# What Does a Greasy, Charge-Fringed Helical Surface Ask of a Binder?

The target is an ESAT-6-like protein from Streptomycetaceae, and the site studied here lies mostly along its helices. Such a surface poses a mixed chemical problem. Its nonpolar side chains form a long strip that needs to be covered away from water, yet acidic and basic groups line the same strip and need suitable partners. A binder must satisfy both demands at once.

The binder is a minibinder of 89 residues: two helices joined by a proline-rich loop. Every structure, contact and outcome below is computed; nothing here has been measured in a laboratory, and whether any design truly binds is unknown.

Target sequence: MAQGQFTMTAQEMLAFAKQIEEAIGKIEAERTKLISTVSGITGGWQGQAASAYTTLQNRVNEDIAKLKESLTAIKHAIELTTKHYASTEEEQKAMFSSAQG

Starting binder sequence: QKEEEEEEKAKDRKEKLIEKLKEFRKNLKRFEKSMEKMIEEYMKFPPPPKKPDNGPFLKEFKKILKNILNYLENVVEDTEEFIRKLLSQ

On the target, Phe16, Ile20, Ile27, Leu34, Leu67, Leu71 and Ile74 supply much of the greasy strip. Glu30, Arg59, Asp63 and Lys66 bring charge, His84 and Tyr85 add polar aromatic character, and Trp45 sits in a loop. In each trial, swaps are made on the parent, meaning the best design so far. The starting binder is the first parent.

## Trial 1: Phe57Val

Problem: Binder Phe57 opens helix 2 and rests against target Ile41. Phe57Val keeps the position nonpolar but removes the aromatic ring. How much does the ring matter here?

Solution: The swap is predicted to leave binding about where it was, so the parent is unchanged. Val57 still reaches Ile41. Probably a smaller nonpolar side chain is enough for this neighbor.

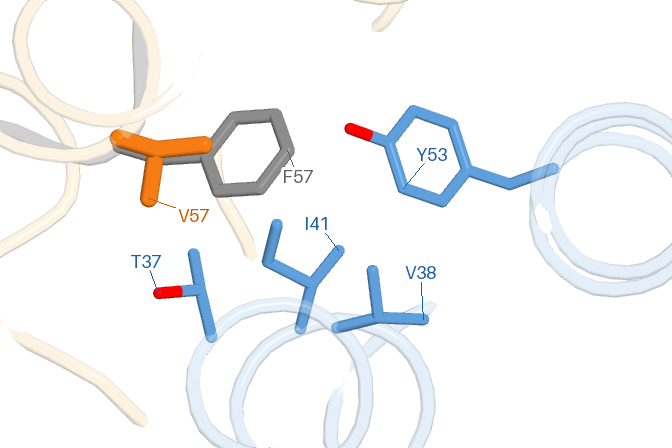
Close-up of Phe57Val near target Thr37, Val38, Ile41 and Tyr53, with the old side chain gray, the new one orange and the target's residues blue. In every panel, a dashed line is a polar contact in that particular model; only those that persist from model to model count as bonds in the text.

## Trial 2: Leu72Arg

Problem: In the middle of helix 2, binder Leu72 covers target Ile27 and Leu67. Leu72Arg puts a long, positively charged side chain there. Can it serve in a greasy setting?

Solution: Leu72Arg underperforms the parent in silico and is not kept. Arg72 has no steady contact with the target. As this is a single swap, the result belongs to position 72, and the likely reason is that a charged group is a poor match for Ile27 and Leu67.

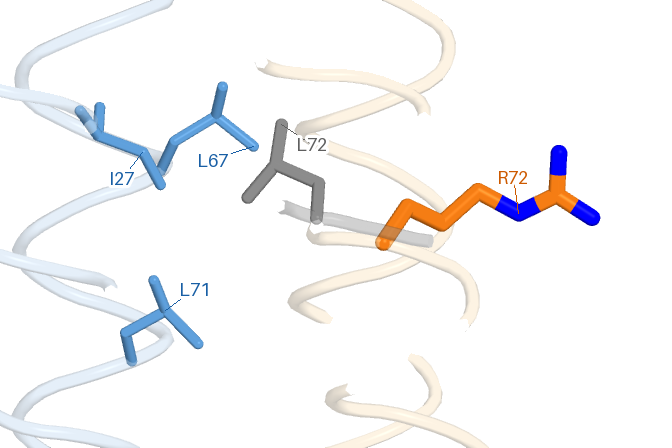
Close-up of Leu72Arg near target Ile27, Leu67 and Leu71.

## Trial 3: Leu21Lys, Phe31Met, Asn54Ser and Gln89Leu

Problem: Four swaps arrive together. In the parent, binder Phe31 lies against target Asp63, Ile64 and Leu67, while Gln89, at the chain's end, touches Met8 and hydrogen-bonds to Tyr85. Leu21 and Asn54 make only slight contact, with Ile74 and Trp45. What does the set do?

Solution: The modelled interface deteriorates, and the parent stays. Met31 keeps Asp63 and Leu67 but loses Ile64. Leu89 gives up both former partners for a faint touch on Gln5, and Lys21 and Ser54 have no steady contact. The lost contacts fit the result, but the trial cannot say which swap is responsible.

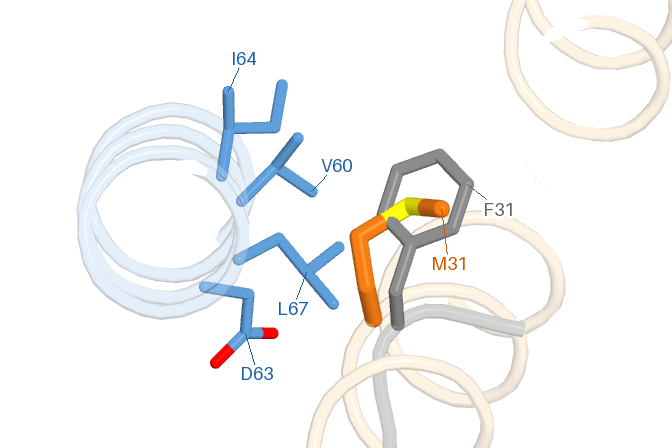
Close-up of Phe31Met near target Val60, Asp63, Ile64 and Leu67.

## Trial 4: Phe45Glu, Phe57Lys, Lys66Gly and Lys85Arg

Problem: Binder Phe45, in the loop, touches target Ala49, and Phe57 touches Ile41. Binder Lys66 and Lys85 have no steady partner. The set places charge at 45 and 57, removes a side chain at 66, and exchanges one basic residue for another at 85. Where does the balance fall?

Solution: It falls roughly level with the parent, which is retained. Arg85 finds new partners: a salt bridge with target Glu12, a hydrogen bond to the backbone of Thr7, and contact with Met8. Lys57 still touches Ile41, while Glu45 loses Ala49 and Gly66 adds nothing. Gains at 85 may offset losses elsewhere, though the trial cannot separate them.

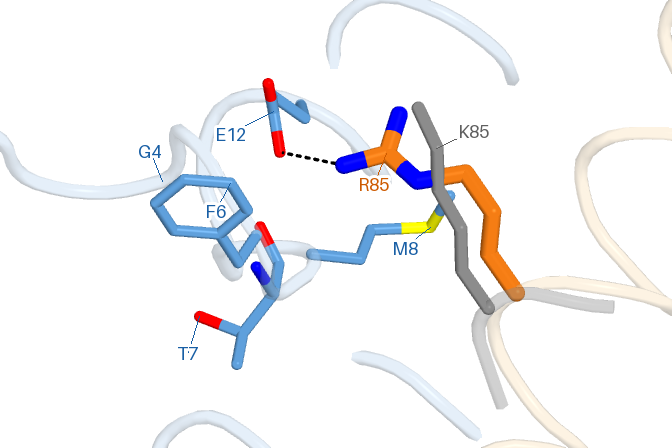
Close-up of Lys85Arg near target Gly4, Phe6, Thr7, Met8 and Glu12.

## Trial 5: Arg13Ser, Phe24Tyr, Lys51Thr and Phe82Arg

Problem: Binder Arg13 contacts and hydrogen-bonds to target His84. Phe24 covers Leu67, Ser70, Leu71 and Ile74, and Phe82 covers Met13, Phe16 and Ile78. Lys51 touches nothing steadily. Can more polar side chains take over at 24 and 82 while 13 shrinks?

Solution: The predictions show no clear difference, and the parent carries on. Tyr24 keeps all four of Phe24's neighbors. Arg82 keeps only Phe16, and Ser13 moves from His84 to Thr81, but binder Lys9 now reaches His84, Leu17 reaches Ala77 and Phe45 reaches Tyr53. These new contacts may compensate for the lost ones.

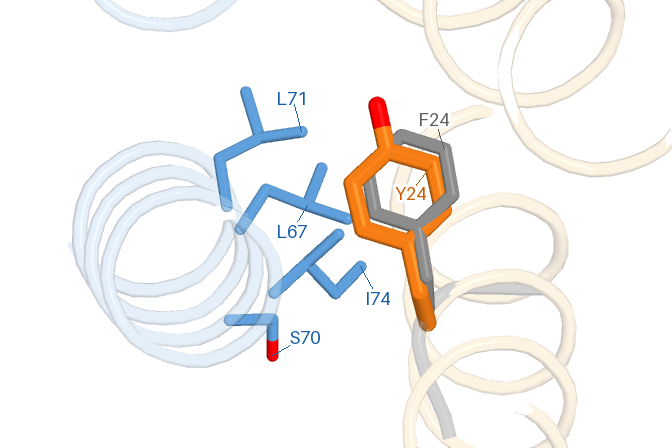
Close-up of Phe24Tyr near target Leu67, Ser70, Leu71 and Ile74.

## Trial 6: Tyr71Phe

Problem: Binder Tyr71, on helix 2, lies against target Lys26 and Ile27. Tyr71Phe removes only the hydroxyl. Does that group earn its place?

Solution: The variant ranks about even with the parent, which remains in place. Phe71 touches the same two residues. The aromatic ring probably does most of the work, with the hydroxyl adding little.

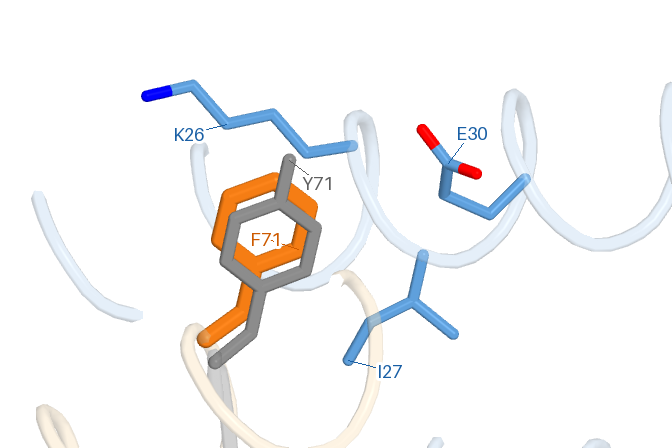
Close-up of Tyr71Phe near target Lys26, Ile27 and Glu30.

## Trial 7: Tyr42Phe

Problem: Near the end of helix 1, binder Tyr42 sits against target Tyr53. Tyr42Phe poses the same question as the last trial in a different place: what happens when the hydroxyl goes?

Solution: Tyr42Phe is predicted to boost binding and becomes the new parent. Phe42 keeps Tyr53 and also reaches target Ile41. With only one swap made, the gain belongs to this position, and a fully nonpolar ring plausibly suits Ile41 better.

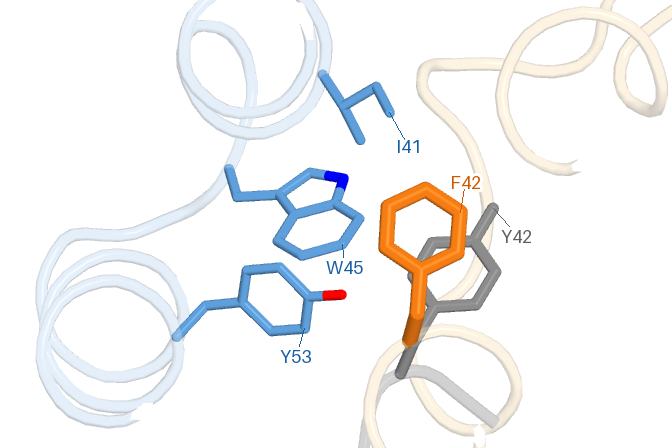
Close-up of Tyr42Phe near target Ile41, Trp45 and Tyr53.

## Trial 8: Asn27Met and Tyr71Trp

Problem: Binder Asn27, on helix 1, touches target Leu67 and hydrogen-bonds to Ser70. Tyr71 still covers Lys26 and Ile27. The swaps exchange a polar side chain for a greasy one and enlarge an aromatic one. Is extra nonpolar surface worth the lost polarity?

Solution: The pair is predicted to diminish binding, so neither swap is kept. Met27 touches Lys66, Leu67 and Ser70 but has no hydrogen bond, and Trp71 keeps both old neighbors. Binder Lys20 also loses Ala73. The missing hydrogen bond is a plausible cause, though the larger ring at 71 may contribute.

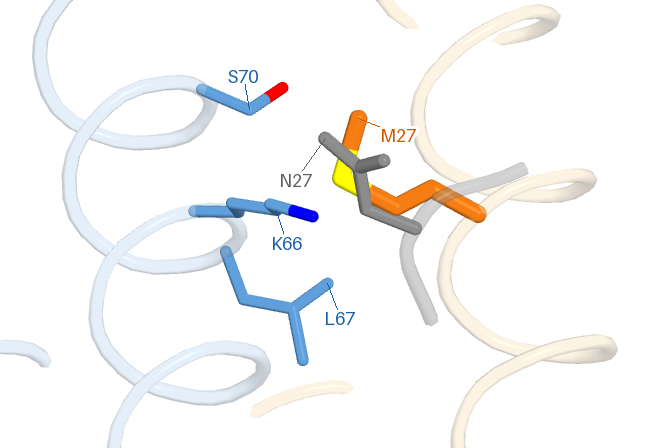
Close-up of Asn27Met near target Lys66, Leu67 and Ser70.

## Trial 9: Arg30Tyr and Pro46Ile

Problem: In the current parent, binder Arg30 forms a salt bridge with target Asp63, and loop residue Pro46 lightly grazes Trp45. Can an uncharged aromatic at 30 and a flexible nonpolar side chain at 46 do as well?

Solution: Together they underperform in silico, and the parent is unchanged. Tyr30 has no steady contact, so the salt bridge is gone. Ile46 only grazes Tyr53, and binder Tyr71 gains contact with Glu30. Losing the charge pair with Asp63 is a likely reason, but the swaps are not tested apart.

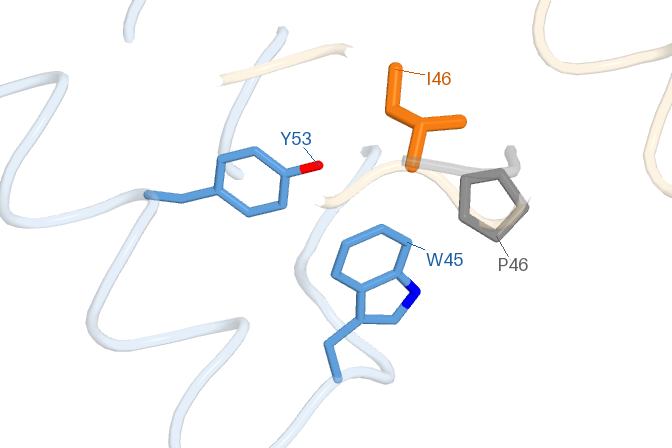
Close-up of Pro46Ile near target Trp45 and Tyr53.

## Trial 10: Phe57Trp and Leu86Gln

Problem: Binder Phe57 touches target Ile41, and Leu86, near the end of helix 2, makes slight contact with Tyr85. One swap enlarges the ring at 57; the other makes 86 polar. Does either change register?

Solution: Taken together, they do not: the variant and the parent are about equal, and the parent goes forward. Trp57 still touches Ile41, and Gln86 makes fuller contact with Tyr85. Both positions appear to sit where size and polarity can vary.

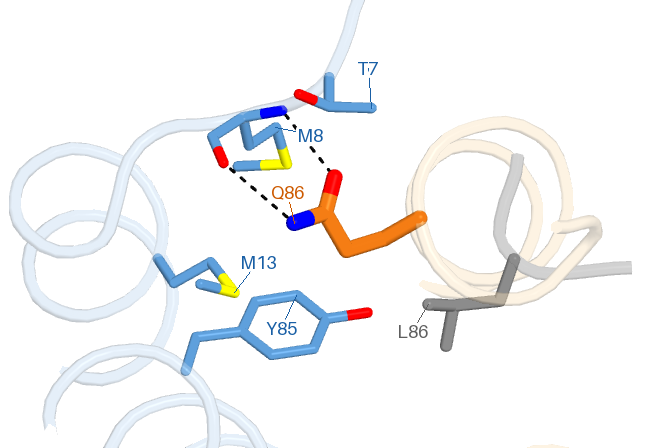
Close-up of Leu86Gln near target Thr7, Met8, Met13 and Tyr85.

## Trial 11: Ala10Leu and Glu41Phe

Problem: Both swaps lie on helix 1. Binder Ala10 has no steady contact with the target, and Glu41 touches Leu56. What follows when each becomes a larger nonpolar residue?

Solution: The modelled interface improves, and both swaps enter the new parent. Leu10 now touches target His84 and Tyr85, while Phe41 covers Ala52, Tyr53 and Leu56. Binder Pro47 gains Ile41 and Phe57 gains Thr37, although Lys20 loses Ala77. Added nonpolar contact is the likely reason, with credit shared between the two.

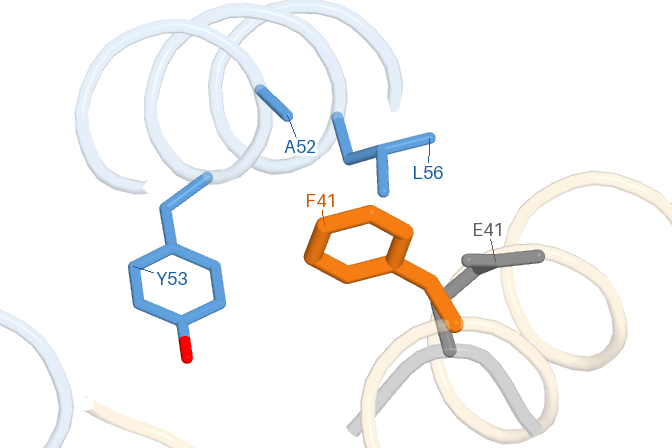
Close-up of Glu41Phe near target Ala52, Tyr53 and Leu56.

## Trial 12: Phe24Met and Glu60Phe

Problem: Binder Phe24 covers target Leu67, Ser70, Leu71 and Ile74, and Glu60, on helix 2, grazes Thr37. The swaps remove an aromatic ring from one helix and add one to the other. Is that an even trade?

Solution: Far from it: the pair is predicted to destabilize the complex by a large margin, and the parent stays. Met24 loses Leu67, whereas Phe60 makes firmer contact with Thr37. Elsewhere, binder Leu10 loses Tyr85, Leu17 loses Ile78 and Arg30 loses Asp63, while Lys20, Ile68 and Val75 gain Ile74, Ile64 and Ala23. Losing the ring at 24 may matter, but Glu60Phe could share the blame.

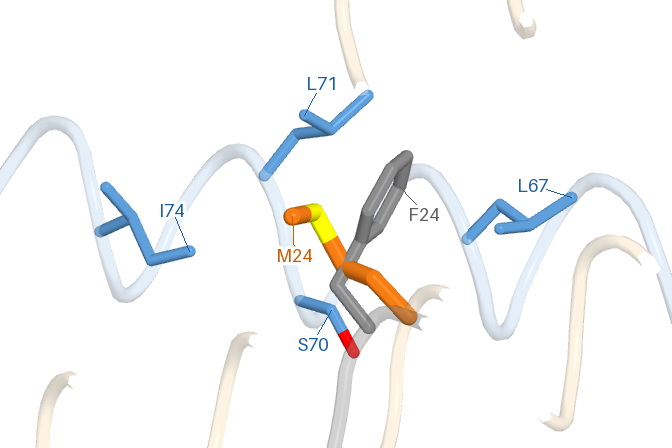
Close-up of Phe24Met near target Leu67, Ser70, Leu71 and Ile74.

## Trial 13: Glu3Arg, Phe57Tyr, Phe82Leu and Lys85Leu

Problem: Binder Phe82 covers target Met8, Met13, Phe16 and Ile78, with Lys85 also on Met8. Phe57 touches Thr37 and Ile41, and Glu3 touches nothing steadily. The set changes charge, ring and polarity together. Does the end of helix 2 tolerate it?

Solution: This set falls far below the parent in silico, and none of it is kept. Yet Leu82 and Leu85 keep every listed neighbor, Tyr57 merely trades Thr37 for Gly40, and Arg3 remains without a partner. Small losses by binder Pro47, Leu65 and Leu86 are matched by gains at Met35, Phe42 and Leu72. The contacts do not explain so large a drop.

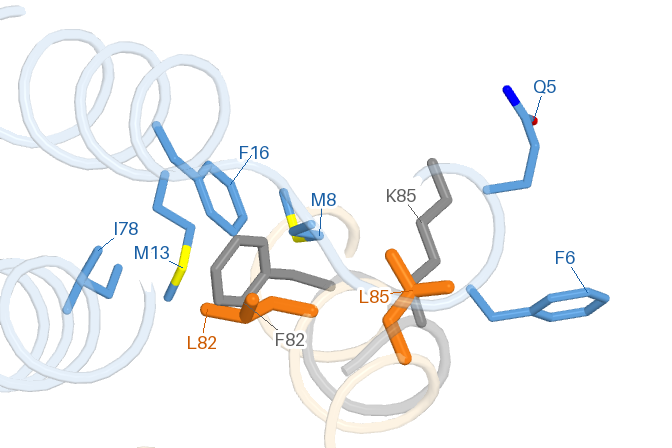
Close-up of Phe82Leu and Lys85Leu near target Gln5, Phe6, Met8, Met13, Phe16 and Ile78.

## Trial 14: Leu86Ile

Problem: In this parent, binder Leu86 touches target Met8. Leu86Ile preserves size and greasiness but changes the branching. Does shape alone matter here?

Solution: Not noticeably; the prediction is a near tie, and Leu86 remains in the parent. Ile86 leaves Met8 and lightly touches Met13 and Tyr85 instead. The two side chains are alike in size and polarity, which probably accounts for the result.

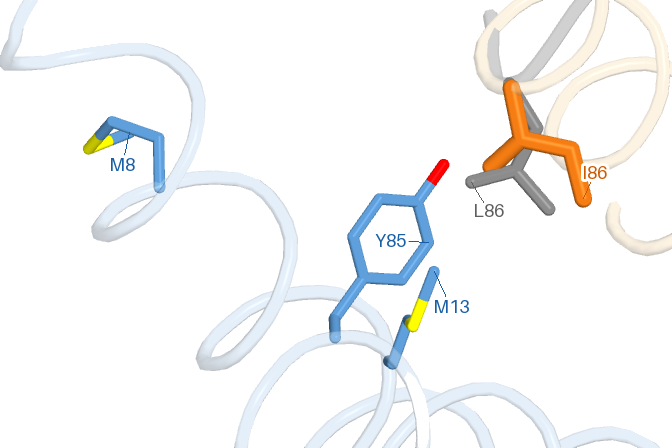
Close-up of Leu86Ile near target Met8, Met13 and Tyr85.

## Trial 15: Glu6Gly

Problem: Near the start of helix 1, binder Glu6 contacts and hydrogen-bonds to target His84. Glu6Gly removes the whole side chain. What becomes of the link to His84?

Solution: It survives in another form, and the variant is predicted to perform about as well as the parent, which is kept. The backbone of Gly6 now makes a hydrogen bond to His84. Binder Lys20 gains Ala77 and Leu86 loses Met8. The retained hydrogen bond may explain why so little changes.

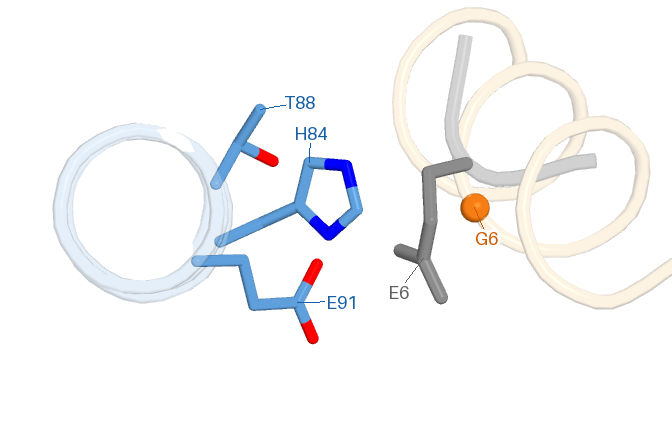
Close-up of Glu6Gly near target His84, Thr88 and Glu91.

## Trial 16: Leu10Tyr, Ile68Phe, Leu72Tyr and Asp78Asn

Problem: Binder Leu10 touches target His84 and Tyr85, Ile68 touches Glu30, Leu72 covers Ile27 and Leu67, and Asp78 touches Phe16. Three swaps bring in aromatic rings, and the fourth removes a negative charge. Does more reach mean a better fit?

Solution: Here it does not; the set is predicted to weaken binding, and the parent holds its place. Tyr10 keeps its neighbors, Phe68 adds Ile27, Arg31 and Ile64, Tyr72 adds Leu71, and Asn78 adds a hydrogen bond to Gln19. Binder Met35 also gains Val60, while Ile64 loses Glu30 and Leu65 loses Leu34. Contacts mostly increase, so they do not explain the result.

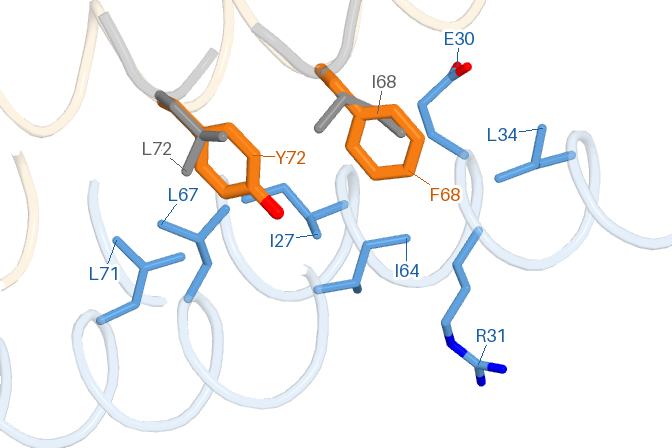
Close-up of Leu72Tyr and Ile68Phe near target Ile27, Glu30, Arg31, Leu34, Ile64, Leu67 and Leu71.

## Trial 17: Phe24Tyr, Lys50Gln, Leu72Val and Val75Ile

Problem: Binder Phe24 and Leu72 sit on the greasy strip as before, Val75 touches target Leu71, and loop residue Lys50 is without a partner. The set adds a hydroxyl at 24, trims 72, extends 75 and removes a charge at 50. Do these adjustments add up to anything?

Solution: They come out level with the parent, which is retained. Tyr24 again keeps all four neighbors. Val72 loses Leu67, but Ile75 adds Ile20 and Ala23, and Gln50 touches Ile41. Binder Asn27 and Gln89 also gain contacts, while Arg30 loses Asp63 and Leu86 loses Met8. Greasy contact lost at 72 may be repaid at 75.

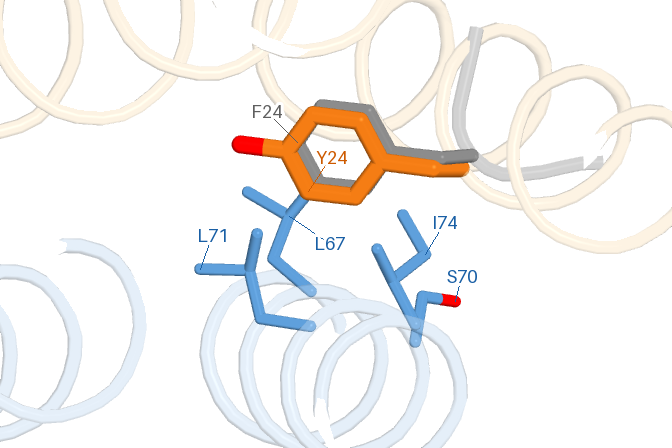
Close-up of Phe24Tyr, made alongside three other swaps, near target Leu67, Ser70, Leu71 and Ile74.

## Trial 18: Pro47Ile

Problem: Binder Pro47, in the loop, touches target Ile41. Pro47Ile stays nonpolar but gives up proline's rigid ring. Does the loop need it?

Solution: The predicted standing barely moves, and Pro47 stays in the parent. Ile47 has no steady contact with the target. Binder Gln89 gains Phe6, while Leu86 loses Met8. The contact between Pro47 and Ile41 is probably worth little by itself.

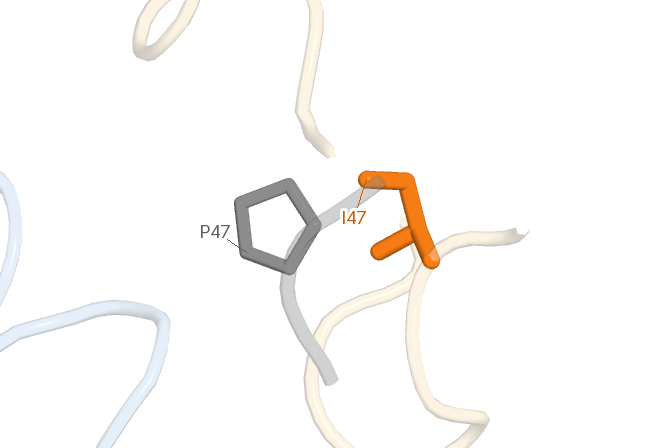
Close-up of Pro47Ile with the old binder laid onto the new pose; no target residue is close enough to be drawn.

## Trial 19: Glu3Leu, Ser34Asp, Pro49Ser and Phe61Met

Problem: Binder Ser34, on helix 1, touches target Val60 and hydrogen-bonds to Asp63. Phe61, on helix 2, touches Leu34 and Val38. Glu3 and Pro49 have no steady contact. The set puts a negative charge at 34, beside both Arg59 and Asp63. Which neighbor matters more?

Solution: The set outperforms the parent in silico, and all four swaps are carried forward. Asp34 now touches Arg59 and Asp63; its charge suits the first but not the second. Met61 only lightly meets Leu34 and Val38, and Leu3 and Ser49 remain without partners. Binder Lys20 gains Ala77, while Arg13 loses Leu80 and Leu86 loses Met8. Attraction to Arg59 may help, but no swap can be credited alone.

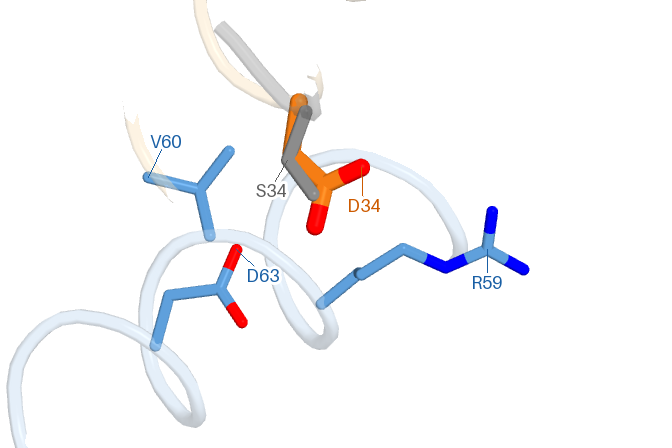
Close-up of Ser34Asp near target Arg59, Val60 and Asp63.

## The Final Design

This last parent is the best design overall, and it is predicted to be far better than the starting binder. It carries Glu3Leu, Ala10Leu, Ser34Asp, Glu41Phe, Tyr42Phe, Pro49Ser and Phe61Met.

Final binder sequence: QKLEEEEEKLKDRKEKLIEKLKEFRKNLKRFEKDMEKMIEFFMKFPPPSKKPDNGPFLKEMKKILKNILNYLENVVEDTEEFIRKLLSQ

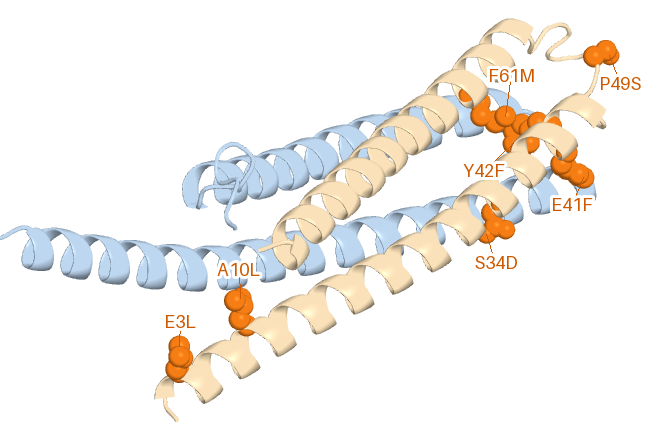
The whole final complex, with the target pale blue, the binder pale orange, and the side chains that differ from the start shown as orange spheres.

## What This Target Wants from a Binder

The predictions favor a binder that lays nonpolar side chains along the greasy strip and saves polar ones for specific partners. The clearest lessons come from single swaps. Position 42 favors Phe over Tyr, beside target Ile41 and Tyr53. Position 72 favors Leu over Arg, against Ile27 and Leu67. Val72 is tolerated in a mixed set, while Tyr72 appears only in a set that loses ground.

Other positions carry more doubt. Leu10 and Phe41 improve the design as a pair, covering His84 and Tyr85 at one end of helix 1 and Ala52, Tyr53 and Leu56 at the other. At 24, an aromatic ring looks wise: Tyr holds level in two mixed sets, while Met belongs to a pair that drops sharply. At 71, Phe and Tyr are equivalent, and Trp is unproven.

Polar partners deserve care. Asn27 with target Ser70, and Arg30 with Asp63, are sensible to keep, since the sets that replace them fare worse. Asp34 belongs to a successful set and sits near Arg59, but also near Asp63, so its own value is open. At position 6, a backbone hydrogen bond to His84 seems to be enough.

Some places offer freedom. Position 57 accepts Val alone, and Trp or Lys in company, though Tyr57 appears in a set that fails badly. Position 86 accepts Ile alone, and Gln in company. Position 47 accepts Ile.

What to avoid, above all, is charge facing Ile27 and Leu67. Be wary, too, of counting contacts as proof: aromatic swaps at 10, 68 and 72 arrive with more contacts and a poorer prediction.